User: The target is a Uma2 family endonuclease from Streptomycetaceae, and the binder is a nanobody. Where do they meet?

Target: MESEQPRTVEQVQGLVSWIGAGRKLTQTGKVTLADARALVALLETGDTIDPAIGDRTFKTKSSQELYHLNLLVEWAKAARLLRVGSGRLVPVKKNARVLEDPERILDVLFEALPRIGEAVPSEVAAVAVELVSPSSPENDWVGKVRDYPLMGIPLYLLIDARQKTVTLFSRPDSTKYHRREDIEFGETLHIPEPFDFDLITTELLPY

Starting nanobody: EVQLVESGGGVVQPGGSLRLSCVASRITRIPLLMAWYRQTPGNQRDWLATITVNGGTDYADSVKGRFTVSRDNAKNTVYLQMNSLRPEDTALYYCRDSIKNYWGQGTLVTVSS

Predicted structure:
């Protein structure tokens, strides 16, 4: 009996495994370039190190330039699988067994999604999650739908408790999102790359 | 597709020792998180030990101090050293790639006098 986990879930699990008992961070609290090179290769994050444009090579100077790797690190921290302590990235011991439980790991990573959007600088925001404001719903439904693709935010997840719907906007270009998927509460929504997992909306707490 | 093959099972007297091996083949990357489980008839598989890609380990309370998991990344092999074996350790032992969720077919360990 085979079970396929989403690739991004496997990447987070692999990151936590690779960190082991802990890895030193830079003075600015980032993964070192040496560790980042190892992780990009091992996890196949898709980041390009020392990119070539034409006949010139642009040397990567900090791991924070590696968009996908930074997303995985912030997701693991938001999920409380990793934490920062004393200049090191270390595992959260009480949560170590989550890595062995396929259903629990998905729940933990999903529950962490809103914390990524709040804690991560704009350059690493891979998803915006909004609860529709009762006082100004047009900002969430019109303003942000217009503005977020211009800001390069690849996924916009909009939760409307009054309508009891979840809407995912995706596939942005420089002007707009080209894909919209609507579901009602109680249905399952697939969250695409970079997260690549199914959201079970019956566990959402509308406000 | 990863293939996991356990070996080293057999019959041993109480108090004895046994070393299991799990060889991973058909891989493109070293296995990132490996675990040992065991199963008796009619029961779920019980987790025993986990080993990370960098050699970090964790154990179930029932085997801590008696079992040791290790790995040789050059050989893509994970080991389970089992000491002070008891009749209740009799089971089918599986290795698992916990991330890819692949299982071996198991190796039988019987502890009896």
């Amino acid at each position: 009996m085979e079970s396929e986990q989403p690739r991004t879930v496997e990447q987070v699990q692999g990151l936590v495994s690779w960190i082991g008992a802990g890895r030193k961070l830079t003075q600015t609290g980032k993964v070192t370039l040496a560790d980042a090179r190892a992780l990009v290769a091992l996890l196949e994050t898709g980041d390009t190190i020392d990119p070539a444009i034409g006949d010139r090579t642009f040397k990567t100077k900090s791991s924070q330039e590696l968009y996908h790797l930074n997303l995985l690190v912030e997701w693991a921290k938001a999920a409380r699988l990793l934490r920062v302590g004393s200049g090191r990235l270390v595992p959260v011991k009480k949560n170590a067994r989550v890595l062995e439980d396929p259903e629990r790991i998905l729940d933990v990573l999903f529950e962490a999604l809103p914390r990524i959007g709040e804690a991560v600088p704009s350059e690493v925001a891979a998803v915006a999650v909004e609860l529709v404001s009762p006082s100004s719903p047009e900002n969430d439904w019109v303003g942000k739908v217009r503005d977020y693709p211009l800001m390069g935010i690849p996924l916009y997840l909009l939760i409307d408790a009054r309508q009891k719907t979840v809407t995912l906007f995706s596939r942005p270009d420089s002007t707009k999102y080209h894909r919209r998927e609507d579901i009602e509460f109680g249905e399952t929504l697939h969250i695409p790359e970079p997260f690549d997992f199914d959201l079970i909306t019956t566990e959402l707490l509308p406000y | 597709e990863v293939q996991l093959v356990e070996s080293g099972g057999g019959v041993v007297q109480p108090g004895g020792s046994l070393r299991l091996s799990c060889v991973a083949s058909r891989i493109t990357r070293i296995p990132l998180l490996m675990a040992w489980y065991r199963q008796t008839p009619g029961n779920q598989r019980d987790w025993l030990a986990t080993i990370t890609v960098n050699g970090g380990t964790d154990y179930a309370d029932s085997v801590k101090g008696r079992f040791t998991v290790s790995r040789d990344n050059a050989k893509n092999t994970v080991y389970l050293q089992m000491n002070s074996l008891r009749p209740e350790d009799t089971a089918l032992y599986y290795c698992r790639d916990s991330i890819k969720n692949y299982w071996g077919q198991g190796t039988l360990v019987t502890v009896s006098s």

Advisor: The site is mostly helical, covering parts of target stretches E10 to A21, A41 to E44 and N95 to E100, plus Q5. Initially, the binder's CDR1 lies against target S17, L42 and L99, CDR2 against S17 and W18, and CDR3 against E10 and Q13. Binder Y37, T50, R96 and S98 make polar contacts with target E100. Numbering is sequential along each chain, not an antibody scheme. All structures and binding effects here are predictions, not measurements.

User: Does N54F with S98V weaken the interaction between the binder and the target?

Advisor: Yes, it is predicted to weaken it. Binder N54 in CDR2 hydrogen-bonds to the backbone of target W18, and binder S98 in CDR3 to target E100. Neither new side chain can hydrogen-bond, which may be why the variant has no reliable pose. The starting design remains the current lead.

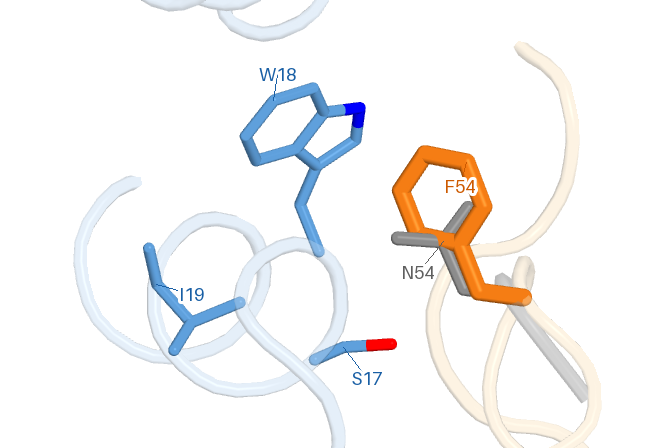
N54F laid onto the earlier pose near target S17, W18 and I19, with the old side chain gray, the new one orange and target residues blue. Each close-up shows one of several predicted models, with close polar atoms joined by dashes; only those that persist from model to model count as bonds in the text.

User: Up, down, or flat: binding after N54D and Y102W?

Advisor: Up, in the prediction. Binder D54 trades the bond to target W18 for one to the A21 backbone and rests against G20, plausibly because its carboxylate suits a backbone NH in that loop. In CDR3, W102 loses the tyrosine's contact with target E2. Binder T50 and D58 also gain packing against target A96, while binder R96 loses its bond to the backbone of target E100. Neither mutation is tested alone, and both carry forward.

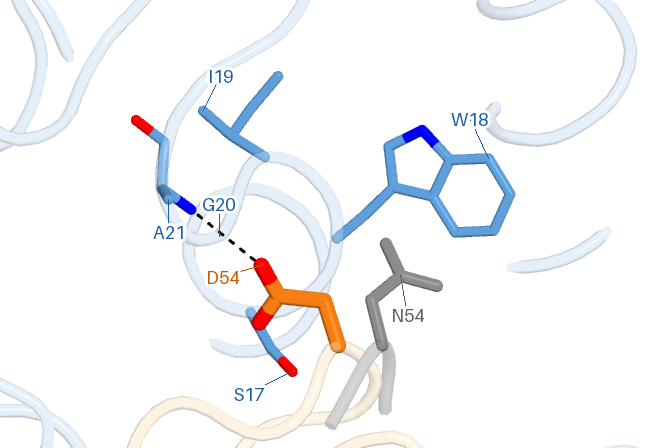
N54D beside target S17, W18, G20 and A21.

User: What's the verdict on I30V with T52L?

Advisor: Favourable: predicted binding improves greatly. Binder position 30 in CDR1 only grazes target L42 either way. In CDR2, L52 keeps the threonine's contact with target S17 and also reaches A96. A longer nonpolar side chain bridging two helices is a plausible explanation, though its effect is not isolated. Both mutations join the current lead.

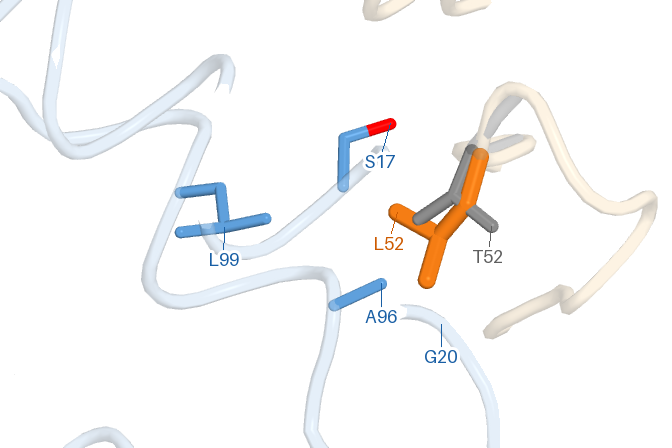
T52L among target S17, G20, A96 and L99.

User: Do L33N and R96K weaken the interaction?

Advisor: Yes, the modelled interaction is far weaker. Binder L33 in CDR1 sits against target L99, and binder R96 in CDR3 forms a salt bridge with target E100. The variant cannot be placed with confidence. Asparagine may be too polar for the leucine contact, and lysine keeps the charge but lacks arginine's broad hydrogen-bonding group. Neither is kept.

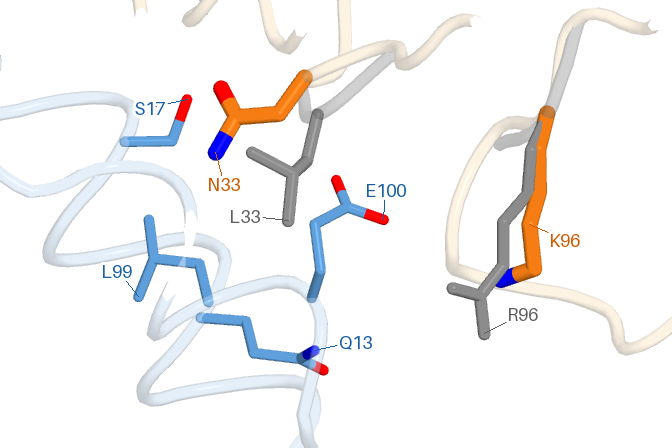
L33N and R96K laid onto the earlier pose near target Q13, S17, L99 and E100.

User: Is binding up, down, or flat after D54F and S98I?

Advisor: Sharply down, as computed, so the current lead stays. Binder D54 bonds to the backbone of target A21, and binder S98 to target E100. Larger nonpolar side chains cannot supply those bonds, a possible reason why no dependable pose emerges.

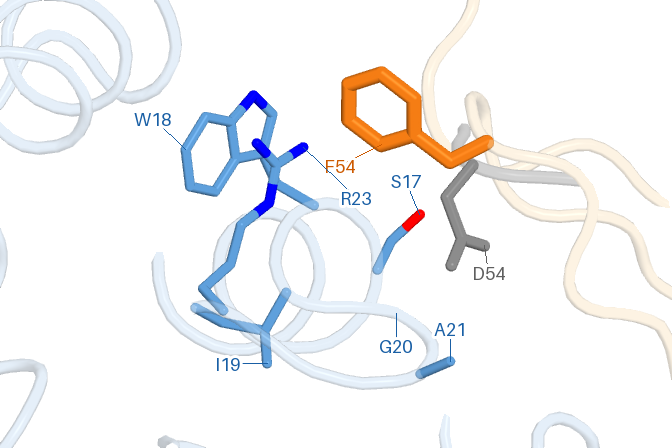
D54F laid onto the earlier pose near target W18, G20, A21 and R23.

User: What's the verdict on A35L and N101D?

Advisor: Unfavourable, with much weaker binding expected. Binder A35 just brushes target E100, and binder N101 hydrogen-bonds to the backbone of target S3. The new contacts are uncertain, but leucine might crowd target E100, and aspartate cannot donate a side-chain hydrogen bond. Both are dropped.

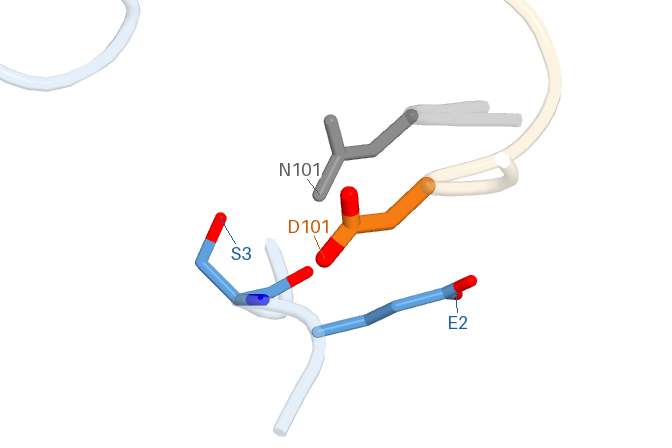
N101D laid onto the earlier pose near target E2 and S3.

User: Does V30I with P31L weaken the interaction?

Advisor: No, the predicted interaction tightens. The restored binder I30 packs against target L42, which valine only skimmed. Binder position 31 has no lasting target contact before or after, though replacing proline could let CDR1 settle differently. Binder V53 gains packing against target S17, while binder N101 loses its bond to target S3. The pair enters the current lead.

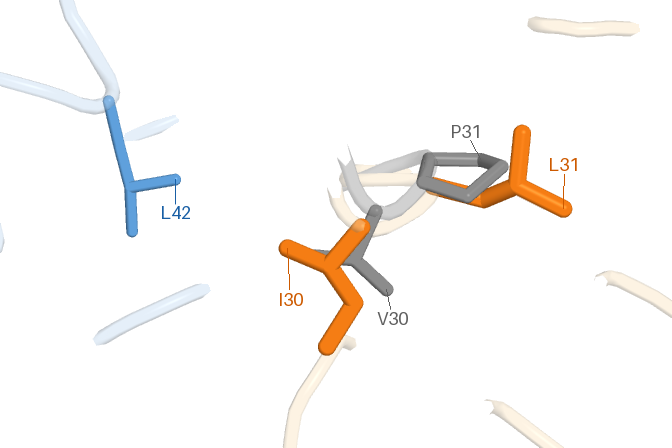
V30I and P31L with target L42.

User: Up, down, or flat after V53I and D58A?

Advisor: Down, by prediction. In CDR2, I53 keeps the backbone bond to target S17 and the contact with W18, but no longer packs against S17. Binder D58 lies against target N95 and A96 and bonds to the backbones of A96 and R97, whereas alanine hardly reaches them. Losing those bonds is a likely cost, and the current lead stands.

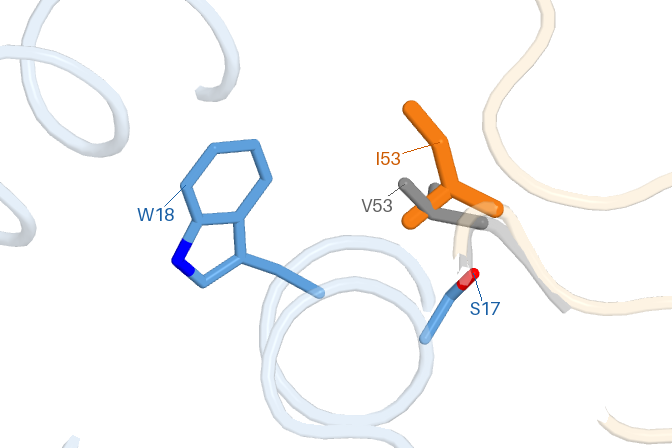
V53I beside target S17 and W18.

User: What's the verdict on D54N with S98T?

Advisor: Unfavourable, with far weaker computed binding and no trustworthy pose. Binder D54 holds the target loop at G20 and A21, while binder S98 bonds to target Q5, Q13 and E100. The starting design docks with N54, so suspicion falls partly on threonine's extra methyl, which may not fit despite the retained hydroxyl. Neither mutation is kept.

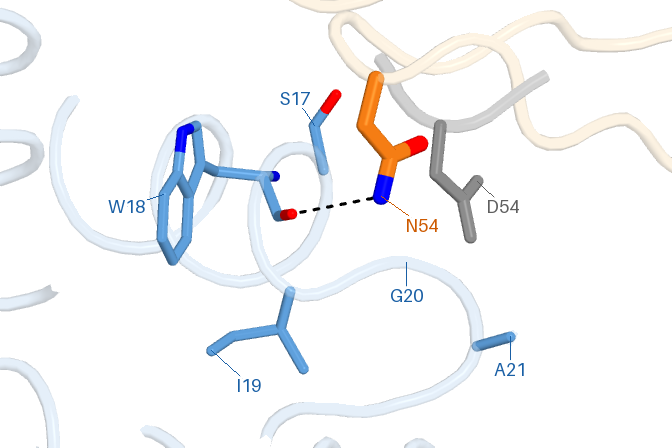
D54N beside target S17, W18, G20 and A21.

User: Do L33N and K100R weaken the interaction?

Advisor: Yes, greatly, and the predicted pose changes. Binder N33 loses leucine's packing against target L99 and only brushes S17. In CDR3, R100 lies against target Q13 in place of lysine's salt bridge to E10. These differences could be causes or consequences of the shift. The current lead is unchanged.

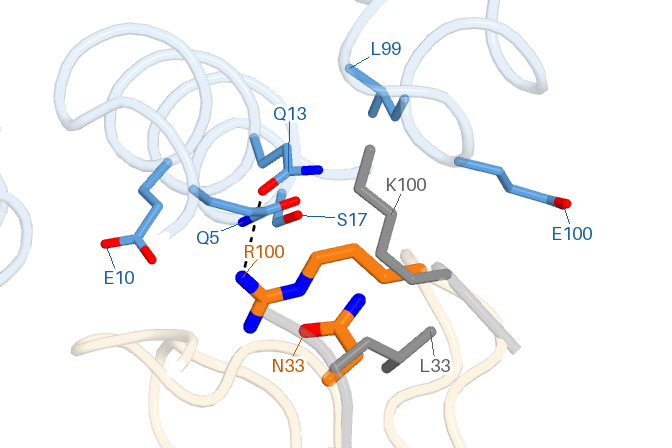
K100R and L33N, with the old binder laid onto the new pose, near target E10, Q13, S17 and L99.

User: Up, down, or flat: binding after S98L and K100Y?

Advisor: Far down in the prediction, so both are discarded. Leucine removes the binder hydroxyl directed at target E100, and tyrosine removes the charge paired with target E10. No convincing pose is found, perhaps because both glutamates lose a partner.

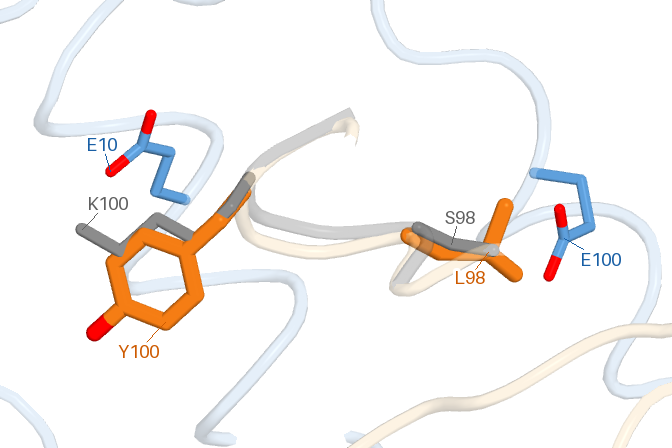
S98L and K100Y laid onto the earlier pose near target E10 and E100.

User: And the verdict on R29S with D54F?

Advisor: Unfavourable: modelled binding is much weaker. Binder R29 in CDR1 leans on target L42 and forms a salt bridge with E44, which short, neutral serine is unlikely to replace. Phenylalanine also lacks aspartate's means of bonding to target A21. The variant's placement is unresolved, and it is set aside.

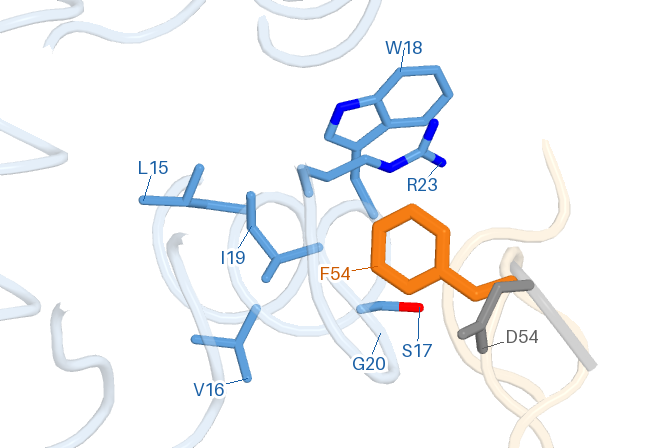
D54F laid onto the earlier pose near target S17, W18, G20 and R23.

User: Does L33F with I99V weaken the interaction?

Advisor: Yes, a large loss is predicted. Binder L33 contacts target L99, and binder I99 in CDR3 packs against target E10 and Q13. Both replacements are nonpolar, so shape may matter, with phenylalanine too bulky or valine too short. Without a reliable pose that remains a guess. The current lead stays.

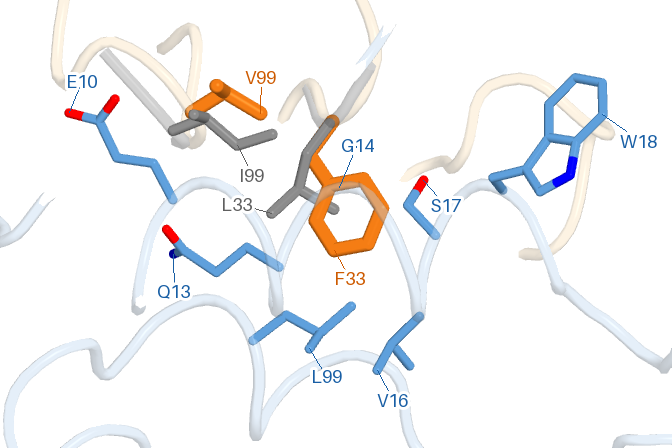
I99V and L33F laid onto the earlier pose near target E10, Q13, S17 and L99.

User: Up, down, or flat with A35T and D58N?

Advisor: Steeply down, as modelled, and neither is kept. Threonine adds bulk where binder A35 sits just beside target E100. Asparagine swaps an acceptor oxygen of binder D58 for a donor, which could spoil the bonds to the target backbone at A96 and R97. The pose is too uncertain to check either idea.

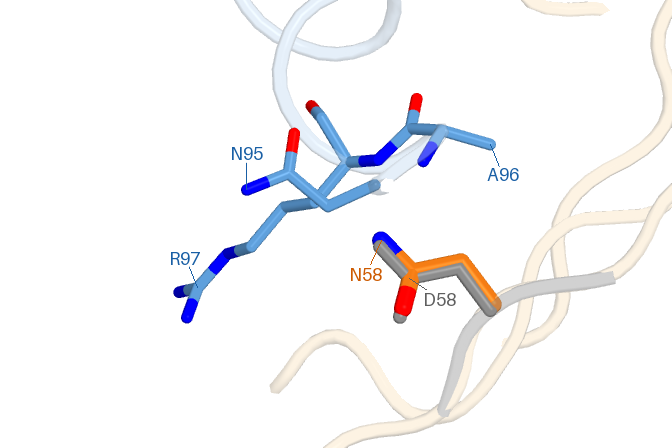
D58N laid onto the earlier pose near target N95, A96 and R97.

User: What's the verdict on D54F and I99Y?

Advisor: Unfavourable, with weaker predicted binding. Binder F54 packs against target W18, giving up G20 and the bond to A21. Binder Y99 still touches target E10 and reaches G14 and L43, but loses Q13 and the backbone bond to Q5. The new packing apparently does not repay those losses, so the current lead holds.

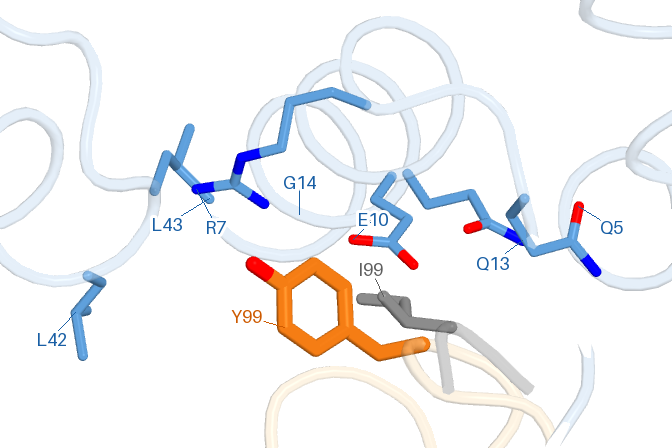
I99Y among target Q5, E10, Q13, G14 and L43.

User: Do R29K and S98N weaken the interaction?

Advisor: Yes, it is expected to be far weaker, and both are rejected. Lysine may not reproduce the way binder R29 spans target L42 and E44. Asparagine is polar but may be too large where binder S98 meets target E100. No credible pose is available to distinguish these explanations.

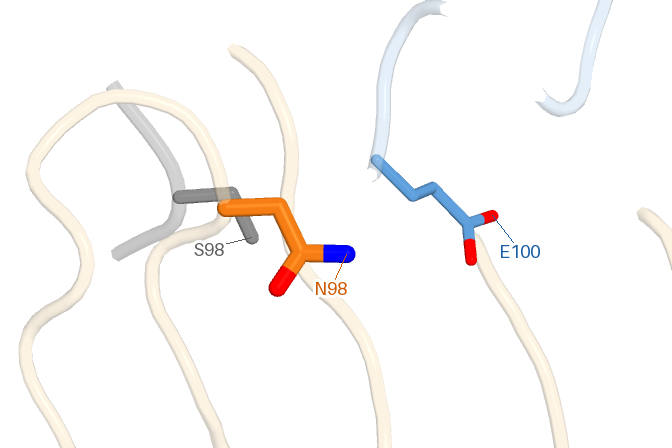
S98N beside target E100.

User: Which design is best overall, and what does this target want from a binder?

Advisor: The current lead, predicted to bind far better than the start, with a confidently modelled interface. It carries P31L, T52L, N54D and Y102W, with position 30 back to isoleucine.

Final nanobody: EVQLVESGGGVVQPGGSLRLSCVASRITRILLLMAWYRQTPGNQRDWLATILVDGGTDYADSVKGRFTVSRDNAKNTVYLQMNSLRPEDTALYYCRDSIKNWWGQGTLVTVSS

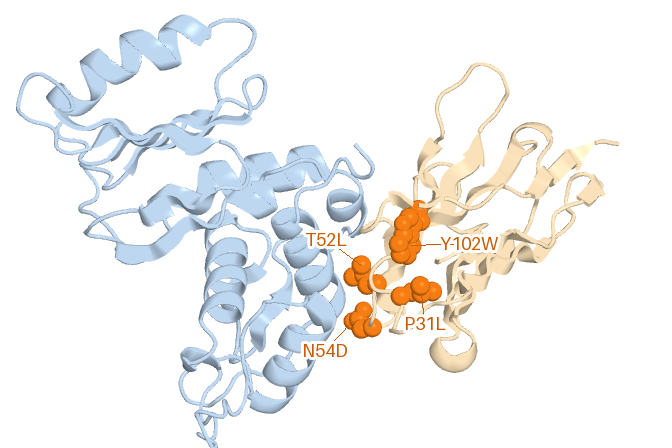
The whole final complex, with the target pale blue, the binder pale orange and side chains that differ from the start as orange spheres.

The predictions favour a polar cluster around target E100, supplied by binder Y37, T50, R96 and a small serine at 98. They favour aspartates at binder 54 and 58 to engage the target backbone at A21 and at A96 and R97, respectively. Positively charged binder R29 and K100 pair with target E44 and E10.

For packing, they favour medium-sized aliphatic side chains: binder I30 and L32 against target L42, binder L33 against target L99, binder L52 between target S17 and A96, binder V53 against target S17 and W18, and binder I99 against target E10 and Q13.

Mutations come in pairs here, so individual blame is tentative. Still, the predictions argue against enlarging binder A35 or S98, putting phenylalanine at 54, making 33 polar or aromatic, or removing the charge at 58. Even swaps between arginine and lysine at the salt bridges appear only in variants with much weaker predicted binding.